Researcher: A phenylalanine on a helix, followed directly by two glutamates, marks the site on this target, a DUF4303 domain-containing protein from Acinetobacter.

The target sequence is: MDSWHKFHLNQLASLIADEFVILYKKYTTHGDHLYAAALITDDDALTTYMMISTEKSKLQEHKGIEWEPNAWVQGLGDDNDTIGIRAFTPLMMKHFEEDIVPLFQQGFDYNIELNKNIKLFEEAMVKAKRDLITKLGDQINDIVFFVSIFGEPEIAINSAKLINNDSQNLRTFLQKNN

The starting design, a 76-residue minibinder, is: GLSEEVLAVLRKHEARSVFTEEEVEEIVDNADTYFEAIELAKDEFKSLNIQGGAYDRSLSALYRIFRQYFKEKRAQ

This is the structural model for those sequences.
Amino acid sequence: MDSWHKFHLNQLASLIADEFVILYKKYTTHGDHLYAAALITDDDALTTYMMISTEKSKLQEHKGIEWEPNAWVQGLGDDNDTIGIRAFTPLMMKHFEEDIVPLFQQGFDYNIELNKNIKLFEEAMVKAKRDLITKLGDQINDIVFFVSIFGEPEIAINSAKLINNDSQNLRTFLQKNN
Amino acid sequence: GLSEEVLAVLRKHEARSVFTEEEVEEIVDNADTYFEAIELAKDEFKSLNIQGGAYDRSLSALYRIFRQYFKEKRAQ
Repeated sequence: MDSWHKFHLNQLASLIADEFVILYKKYTTHGDHLYAAALITDDDALTTYMMISTEKSKLQEHKGIEWEPNAWVQGLGDDNDTIGIRAFTPLMMKHFEEDIVPLFQQGFDYNIELNKNIKLFEEAMVKAKRDLITKLGDQINDIVFFVSIFGEPEIAINSAKLINNDSQNLRTFLQKNN
Repeated sequence: GLSEEVLAVLRKHEARSVFTEEEVEEIVDNADTYFEAIELAKDEFKSLNIQGGAYDRSLSALYRIFRQYFKEKRAQ
């Protein structure tokens, strides 16, 4: 991870944790429980969005899409770009335009930057989940955190293995995405 | 027109885009470089008052679409 990504790791992790707490409080009242939280991004890994899923929604609006975060409806919504991890997207785009785009004239392979961006998201999710376990308790451990790019199941699988300790929900996730 | 490879990238991301295939073609027809295409797209977003999440997702999709287009143009 280079200096830009290293410098911004703690900021992203804090934004992930703060958005998660908001969603956790919203959706665990009334006896519901989260089983998954996803950082959703685009093919270039420049956007940052969070969606979650709960046990009750698994039986209703998320039935049949239990591990498909691009189809989920539980989150802060698309128009909340000043709170949560959406606030990180402008930083990613500024770095891309100022530091990466000039390298394209030199034949820069964007896969190098893509992999750094994905690694940043994974490491920020690791740190955020660890902090959330400390703040909210060990029940957070059973919630599957992962990074998702639509149509890229290996990214979701690999990130989930990196971020989460073994759990029944992780085993279920891996069986569905093998 | 746009190549099948550029169209494939556009179609993959189009569900969240505010730009049509024709609008993308107009932008790249009026741009000599990747940077110019991005700036034209940003100007259009401002004129259409596109902001927030729609702006971010659409701009990110255009980054990839224009990267493919100008990669092909450079290879010719």

What kind of evidence do we have?

Modeller: Every structure and every verdict on binding here is computed, not measured. Each variant is compared with the parent sequence, meaning the best design up to that point.

Researcher: What does S60->A do, in the binder's fourth helix?

Modeller: It is predicted to improve binding greatly. With serine, the binder has no reliable placement on the target; with alanine it has one, and A60 rests against target D42. Alanine favors helices and has no hydroxyl to strip of water on burial, and either property may contribute. This variant becomes the parent sequence.

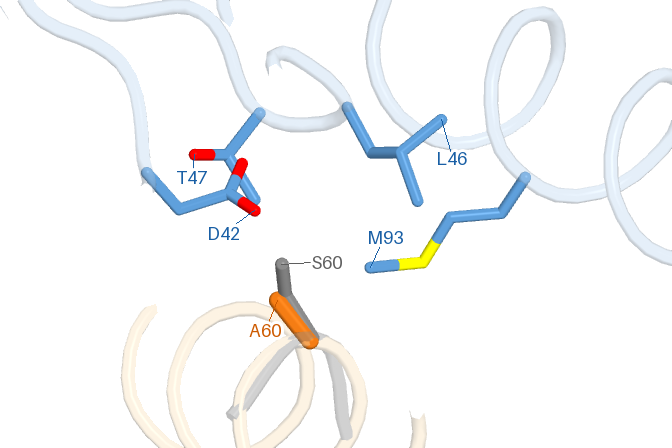
S60->A, with the old side chain in gray, the new one in orange, and target D42, L46, T47 and M93 in blue. Dashes in these pictures mark polar contacts in a single prediction; only those that persist from model to model count as bonds in the text.

Researcher: And Y63->I, one turn along that helix?

Modeller: The modelled interaction gets much weaker. Binder Y63 lies against target L46, M93, F96 and E97 and hydrogen bonds to E97, whereas the isoleucine variant finds no dependable pose. A short, branched side chain probably can neither span that hydrophobic patch nor engage the acid at its edge. Tyrosine stays.

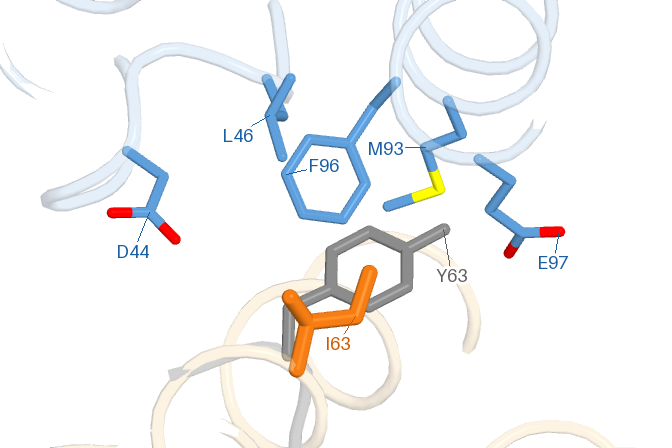
Y63->I, overlaid on the parent's pose, with target D44, L46, M93, F96 and E97.

Researcher: How does R67->F fare, another turn along?

Modeller: It is predicted to impair binding severely, so arginine is kept. Binder R67 forms a salt bridge with target D44 and leans on target F104 and Y110. With phenylalanine, the placement becomes uncertain. A ring might suit those aromatic neighbors, but it cannot pair with an aspartate, which suggests that the charge matters.

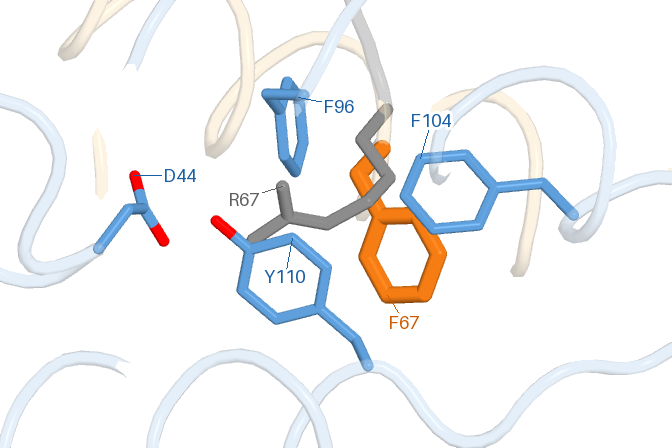
R67->F beside target D44, F96, F104 and Y110.

Researcher: What about D56->S, nearer the start of the helix?

Modeller: Predicted binding is essentially unchanged. Binder D56 sits against target T89, while serine only grazes target T47, T89 and M93. In this parent sequence the aspartate seems to add little that serine cannot match. The substitution is not carried forward.

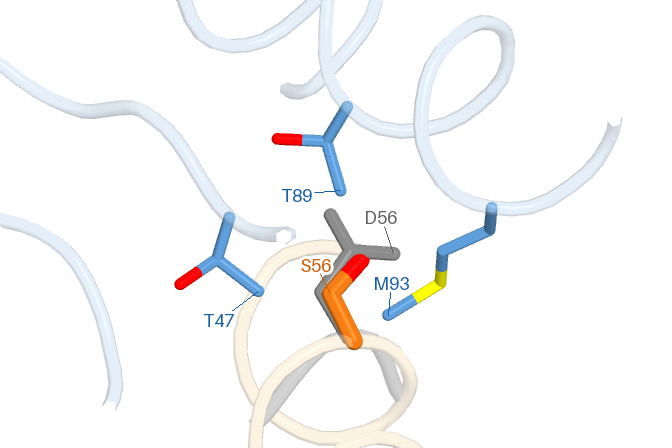
D56->S with target T47, T89 and M93.

Researcher: Back at binder position 63, what happens with Y63->F?

Modeller: This variant is predicted to bind far more weakly and is set aside. Phenylalanine retains the ring that meets target L46, M93 and F96 in the parent sequence, yet no convincing complex emerges. Only the hydroxyl is missing, so its hydrogen bond to target E97 is probably an important part of what tyrosine provides.

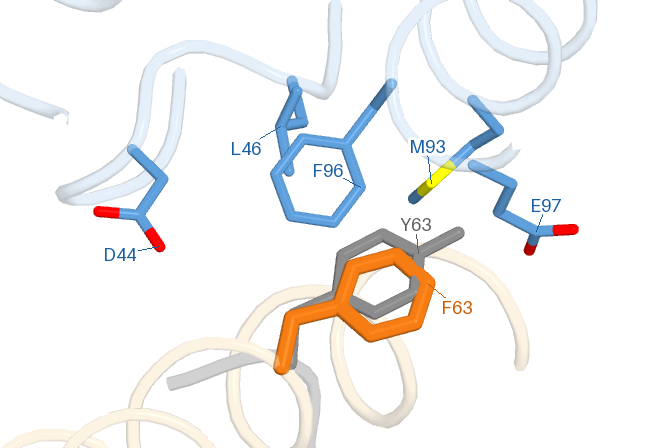
Y63->F among target D44, L46, M93, F96 and E97.

Researcher: What does K42->H do, in the binder's third helix?

Modeller: It is predicted to diminish binding sharply. Binder K42 makes a salt bridge with target E97; histidine still touches E97, but with a hydrogen bond instead. Elsewhere, binder F35 gains contact with target V101, and binder E39 no longer sits near the like charge of E97. Those changes sound helpful, but histidine is mostly neutral, and losing the charge pair apparently outweighs them. Lysine remains.

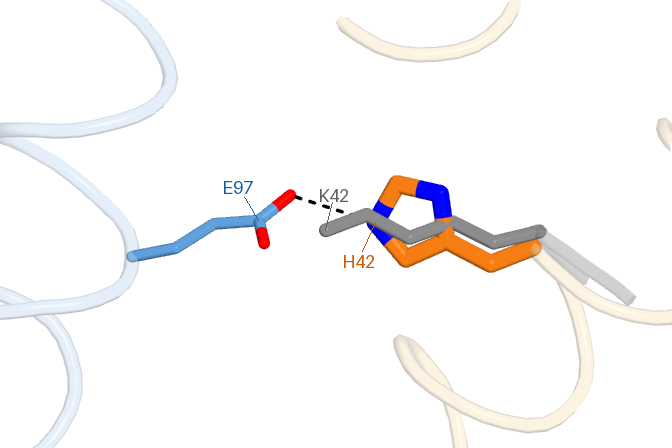
K42->H next to target E97.

Researcher: And A60->L, in the fourth helix?

Modeller: The modelled interaction becomes far weaker, so alanine is retained. A60 fits against target D42, but with leucine the binder has no trustworthy placement. Taken with the serine result, this suggests a tight space that suits a side chain both small and nonpolar.

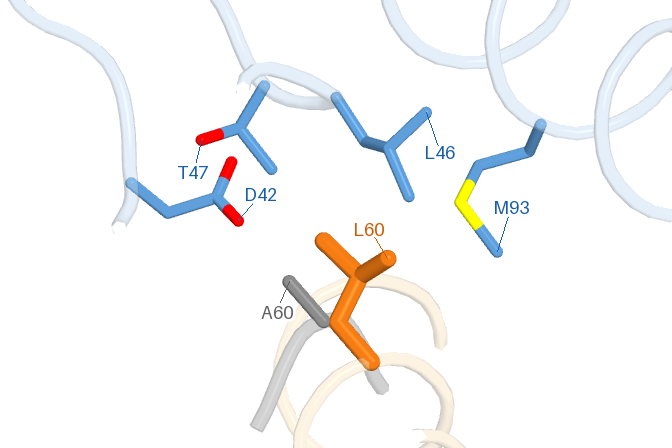
A60->L with target D42, L46, T47 and M93.

Researcher: What comes of F35->L, in the third helix?

Modeller: That is predicted to boost binding. Binder F35 has no consistent contact with the target, whereas leucine settles against target V101. The smaller, more adaptable side chain may fit beside the valine more easily than a rigid ring does. L35 joins A60 in the parent sequence.

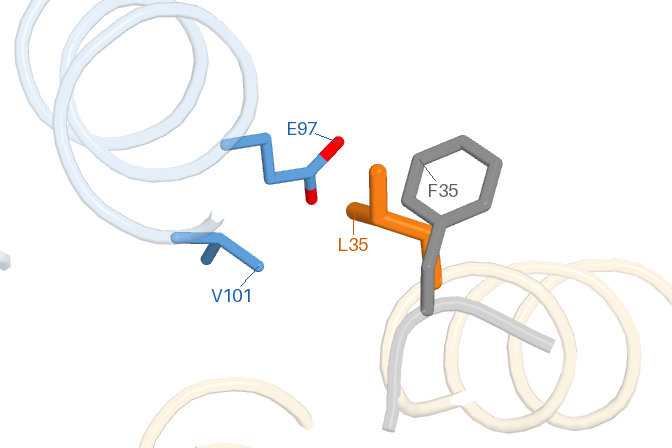
F35->L near target E97 and V101.

Researcher: How about Y63->R, in the middle of the fourth helix?

Modeller: Much weaker binding is predicted, and tyrosine stays. Arginine keeps contact with target L46 and F96, but trades M93 and E97 for salt bridges with target D42 and D44. The binder shifts: its R16 meets target F150, while its D56, R57 and L59 lose their contacts with target T89, D78 and M93, respectively. The new charge pairs seem to come at the expense of the fit along the helix.

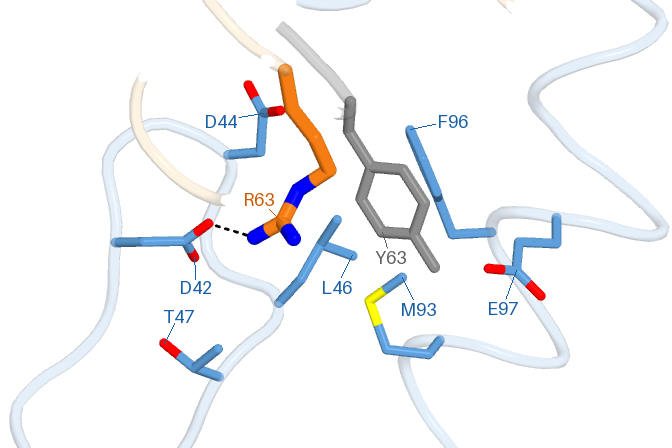
Y63->R among target D42, D44, L46, M93, F96 and E97.

Researcher: And the neighboring substitution, R64->N?

Modeller: It is predicted to impair binding heavily and is dropped. Binder R64 lies along target D43 and D44, forming salt bridges with both, while the asparagine variant cannot be placed with confidence. Asparagine is short and uncharged, so it presumably lacks both the reach and the attraction for this acidic loop.

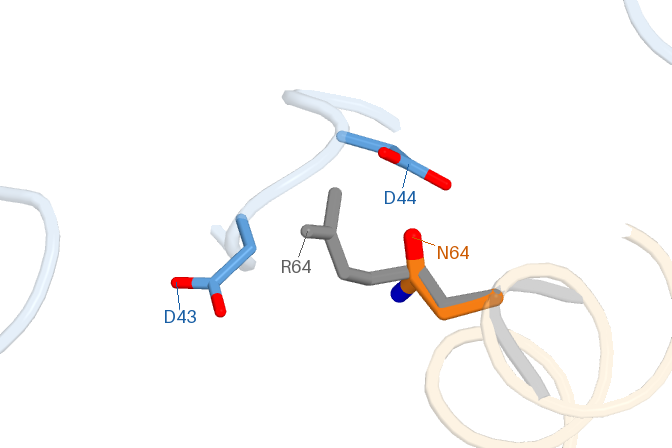
R64->N, superimposed on the parent's pose, with target D43 and D44.

Researcher: What does R74->M do, near the binder's C-terminus?

Modeller: The modelled interaction stays about the same. Binder R74 hydrogen bonds to the backbone of target F104 and rests on target Q105, which methionine merely brushes. These contacts appear to be worth little, perhaps because water competes for them at the rim of the interface. The parent sequence keeps R74.

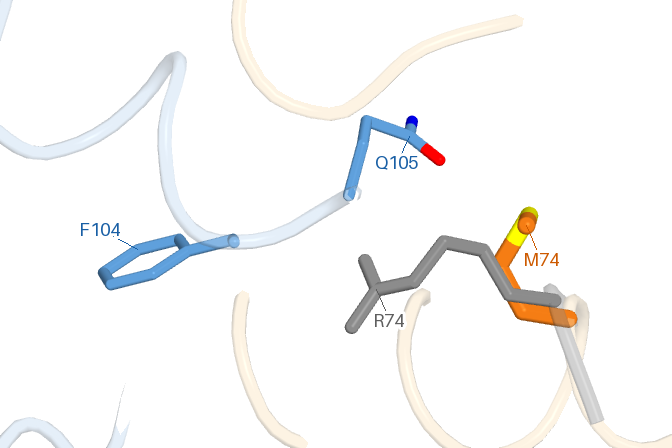
R74->M beside target F104 and Q105.

Researcher: Returning to the third helix, what about K42->R?

Modeller: The variant is predicted to bind much more weakly. Lysine pairs with target E97, but with arginine no reliable pose is found, even though the charge is preserved. The contacts don't explain why. Since histidine also fares poorly, the position may need lysine's slender shape as well as its charge, and K42 is kept.

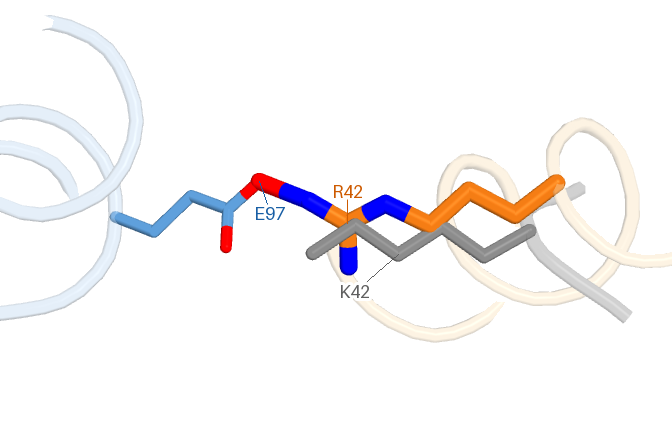
K42->R next to target E97.

Researcher: And G52->Y, in the loop before the binder's fourth helix?

Modeller: It is predicted to diminish binding greatly. Binder G52 only skims target D78 and R86, yet with tyrosine the docking becomes uncertain. There may be no room for a ring, or the loop may need a backbone shape that glycine adopts most easily. Glycine stays.

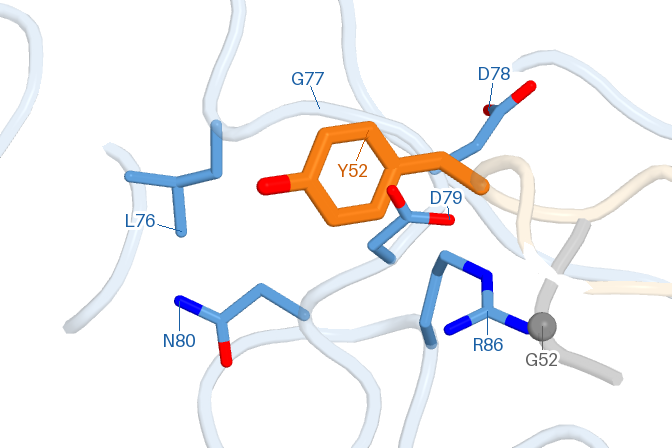
G52->Y, overlaid on the parent's pose, with target G77, D78, D79, N80 and R86.

Researcher: What happens with G53->R, at the start of the fourth helix?

Modeller: The modelled interaction gets stronger. Binder G53 makes a backbone-to-backbone hydrogen bond with target D78; arginine instead lies against target Y49, and binder R57 loses its salt bridge with D78. A long side chain meeting an aromatic ring plausibly repays that loss, and replacing glycine may also steady the helix. The parent sequence now carries L35, R53 and A60.

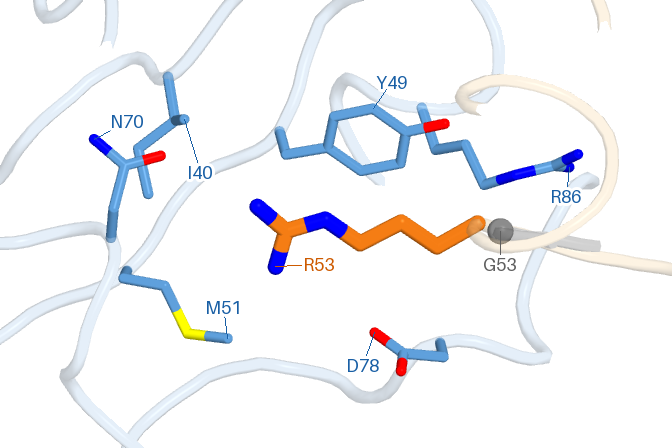
G53->R with target I40, Y49, M51, N70, D78 and R86.

Researcher: How does Y34->A fare, in the third helix?

Modeller: Predicted binding falls steeply, so tyrosine is retained. Binder Y34 covers target F96 and V101, and the alanine variant has no well-defined placement. A methyl group is probably too small to reach across that hydrophobic surface.

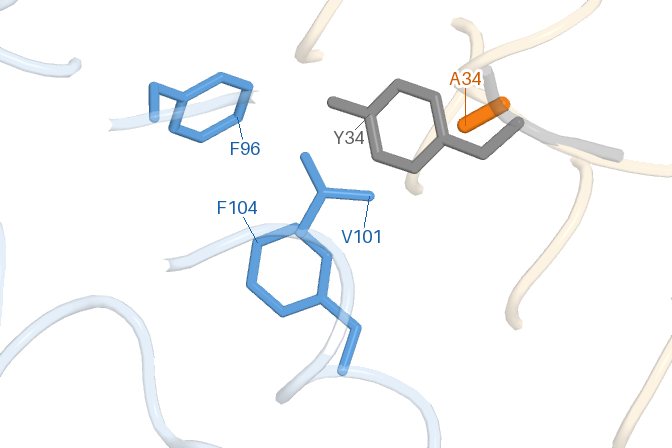
Y34->A, superimposed on the parent's pose, with target F96, V101 and F104.

Researcher: What does G52->Y do now that binder R53 is beside it?

Modeller: Again the modelled interaction gets far weaker. In this parent sequence, the backbone of G52 hydrogen bonds to target R86, and tyrosine leaves the complex without a dependable pose. The same result with two different neighbors points to a constraint at position 52 itself, so glycine remains.

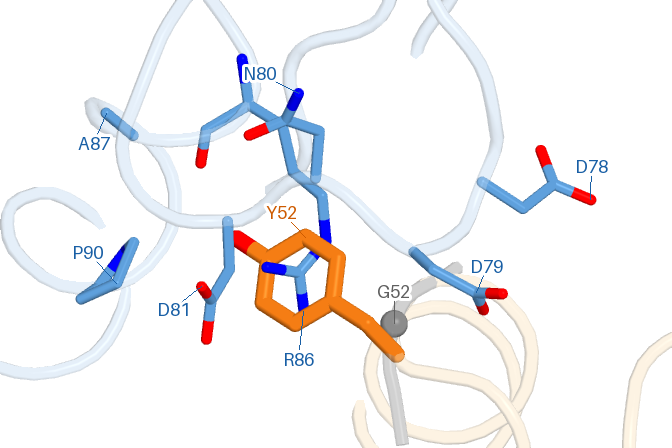
G52->Y, overlaid on the parent's pose, with target D78, D81, R86, A87 and P90.

Researcher: And D56->W, in the fourth helix?

Modeller: It is predicted to impair binding, though less drastically. Binder D56 now touches target Y49 and T89, hydrogen bonds to Y49 and forms a salt bridge with target R86. Tryptophan instead lies on target T89, P90 and M93.

Elsewhere, binder K12 and H13 gain contacts with target D43, and binder R53 pairs with target D78. Binder Y34 loses target F96, while binder L35 and E39 part from target E97. Serine is tolerated here in an earlier parent sequence, so the cost may come from bulk disturbing the fit as well as from the lost polar contacts. D56 stays.

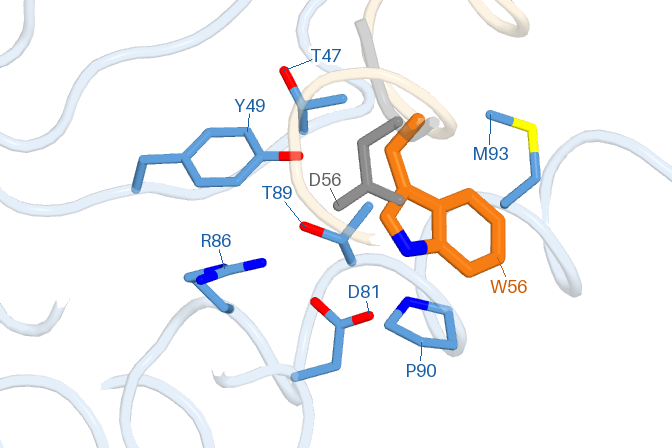
D56->W among target Y49, R86, T89, P90 and M93.

Researcher: Which design comes out best overall?

Modeller: The one combining S60->A, F35->L and G53->R, which is predicted to bind far more tightly than the start and has a confidently modelled interface.

Its sequence is: GLSEEVLAVLRKHEARSVFTEEEVEEIVDNADTYLEAIELAKDEFKSLNIQGRAYDRSLAALYRIFRQYFKEKRAQ

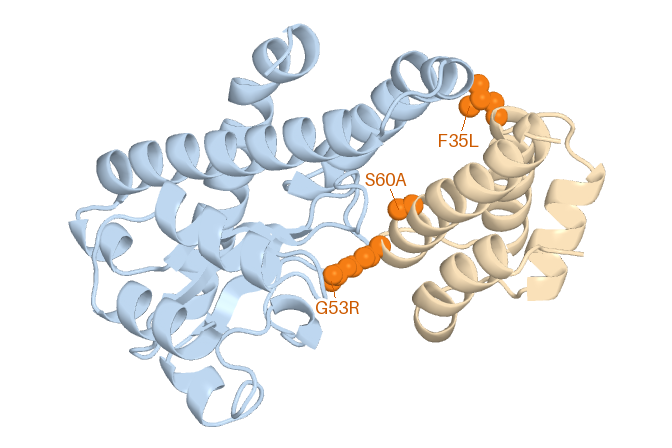
The whole final complex, with the target in pale blue, the binder in pale orange, and the side chains that differ from the start as orange spheres.

Researcher: So what does this target want from a binder?

Modeller: The predictions favor a helix that covers a hydrophobic patch and pairs with the acids around it. At its center, binder Y63 offers a ring to target L46, M93 and F96 and a hydroxyl to target E97. Binder R64 and R67 supply long, positive side chains for the acidic loop around target D44, while position 60 does best with alanine against target D42. At the helix's start, arginine at 53 is favored over glycine and reaches target Y49.

From the third helix, the predictions favor Y34 over target F96 and V101, leucine at 35 beside V101, and lysine at 42 facing target E97.

Binder position 74 accepts methinine, and 56 accepts serine at least before R53 is present, both without predicted gain. The changes to avoid are added bulk at 52, 56 or 60, loss of positive charge at 64 or 67, and trimming Y34 to alanine. Even substitutions that look conservative, Y63->F and K42->R, carry a large predicted cost, and both alter a partner of target E97.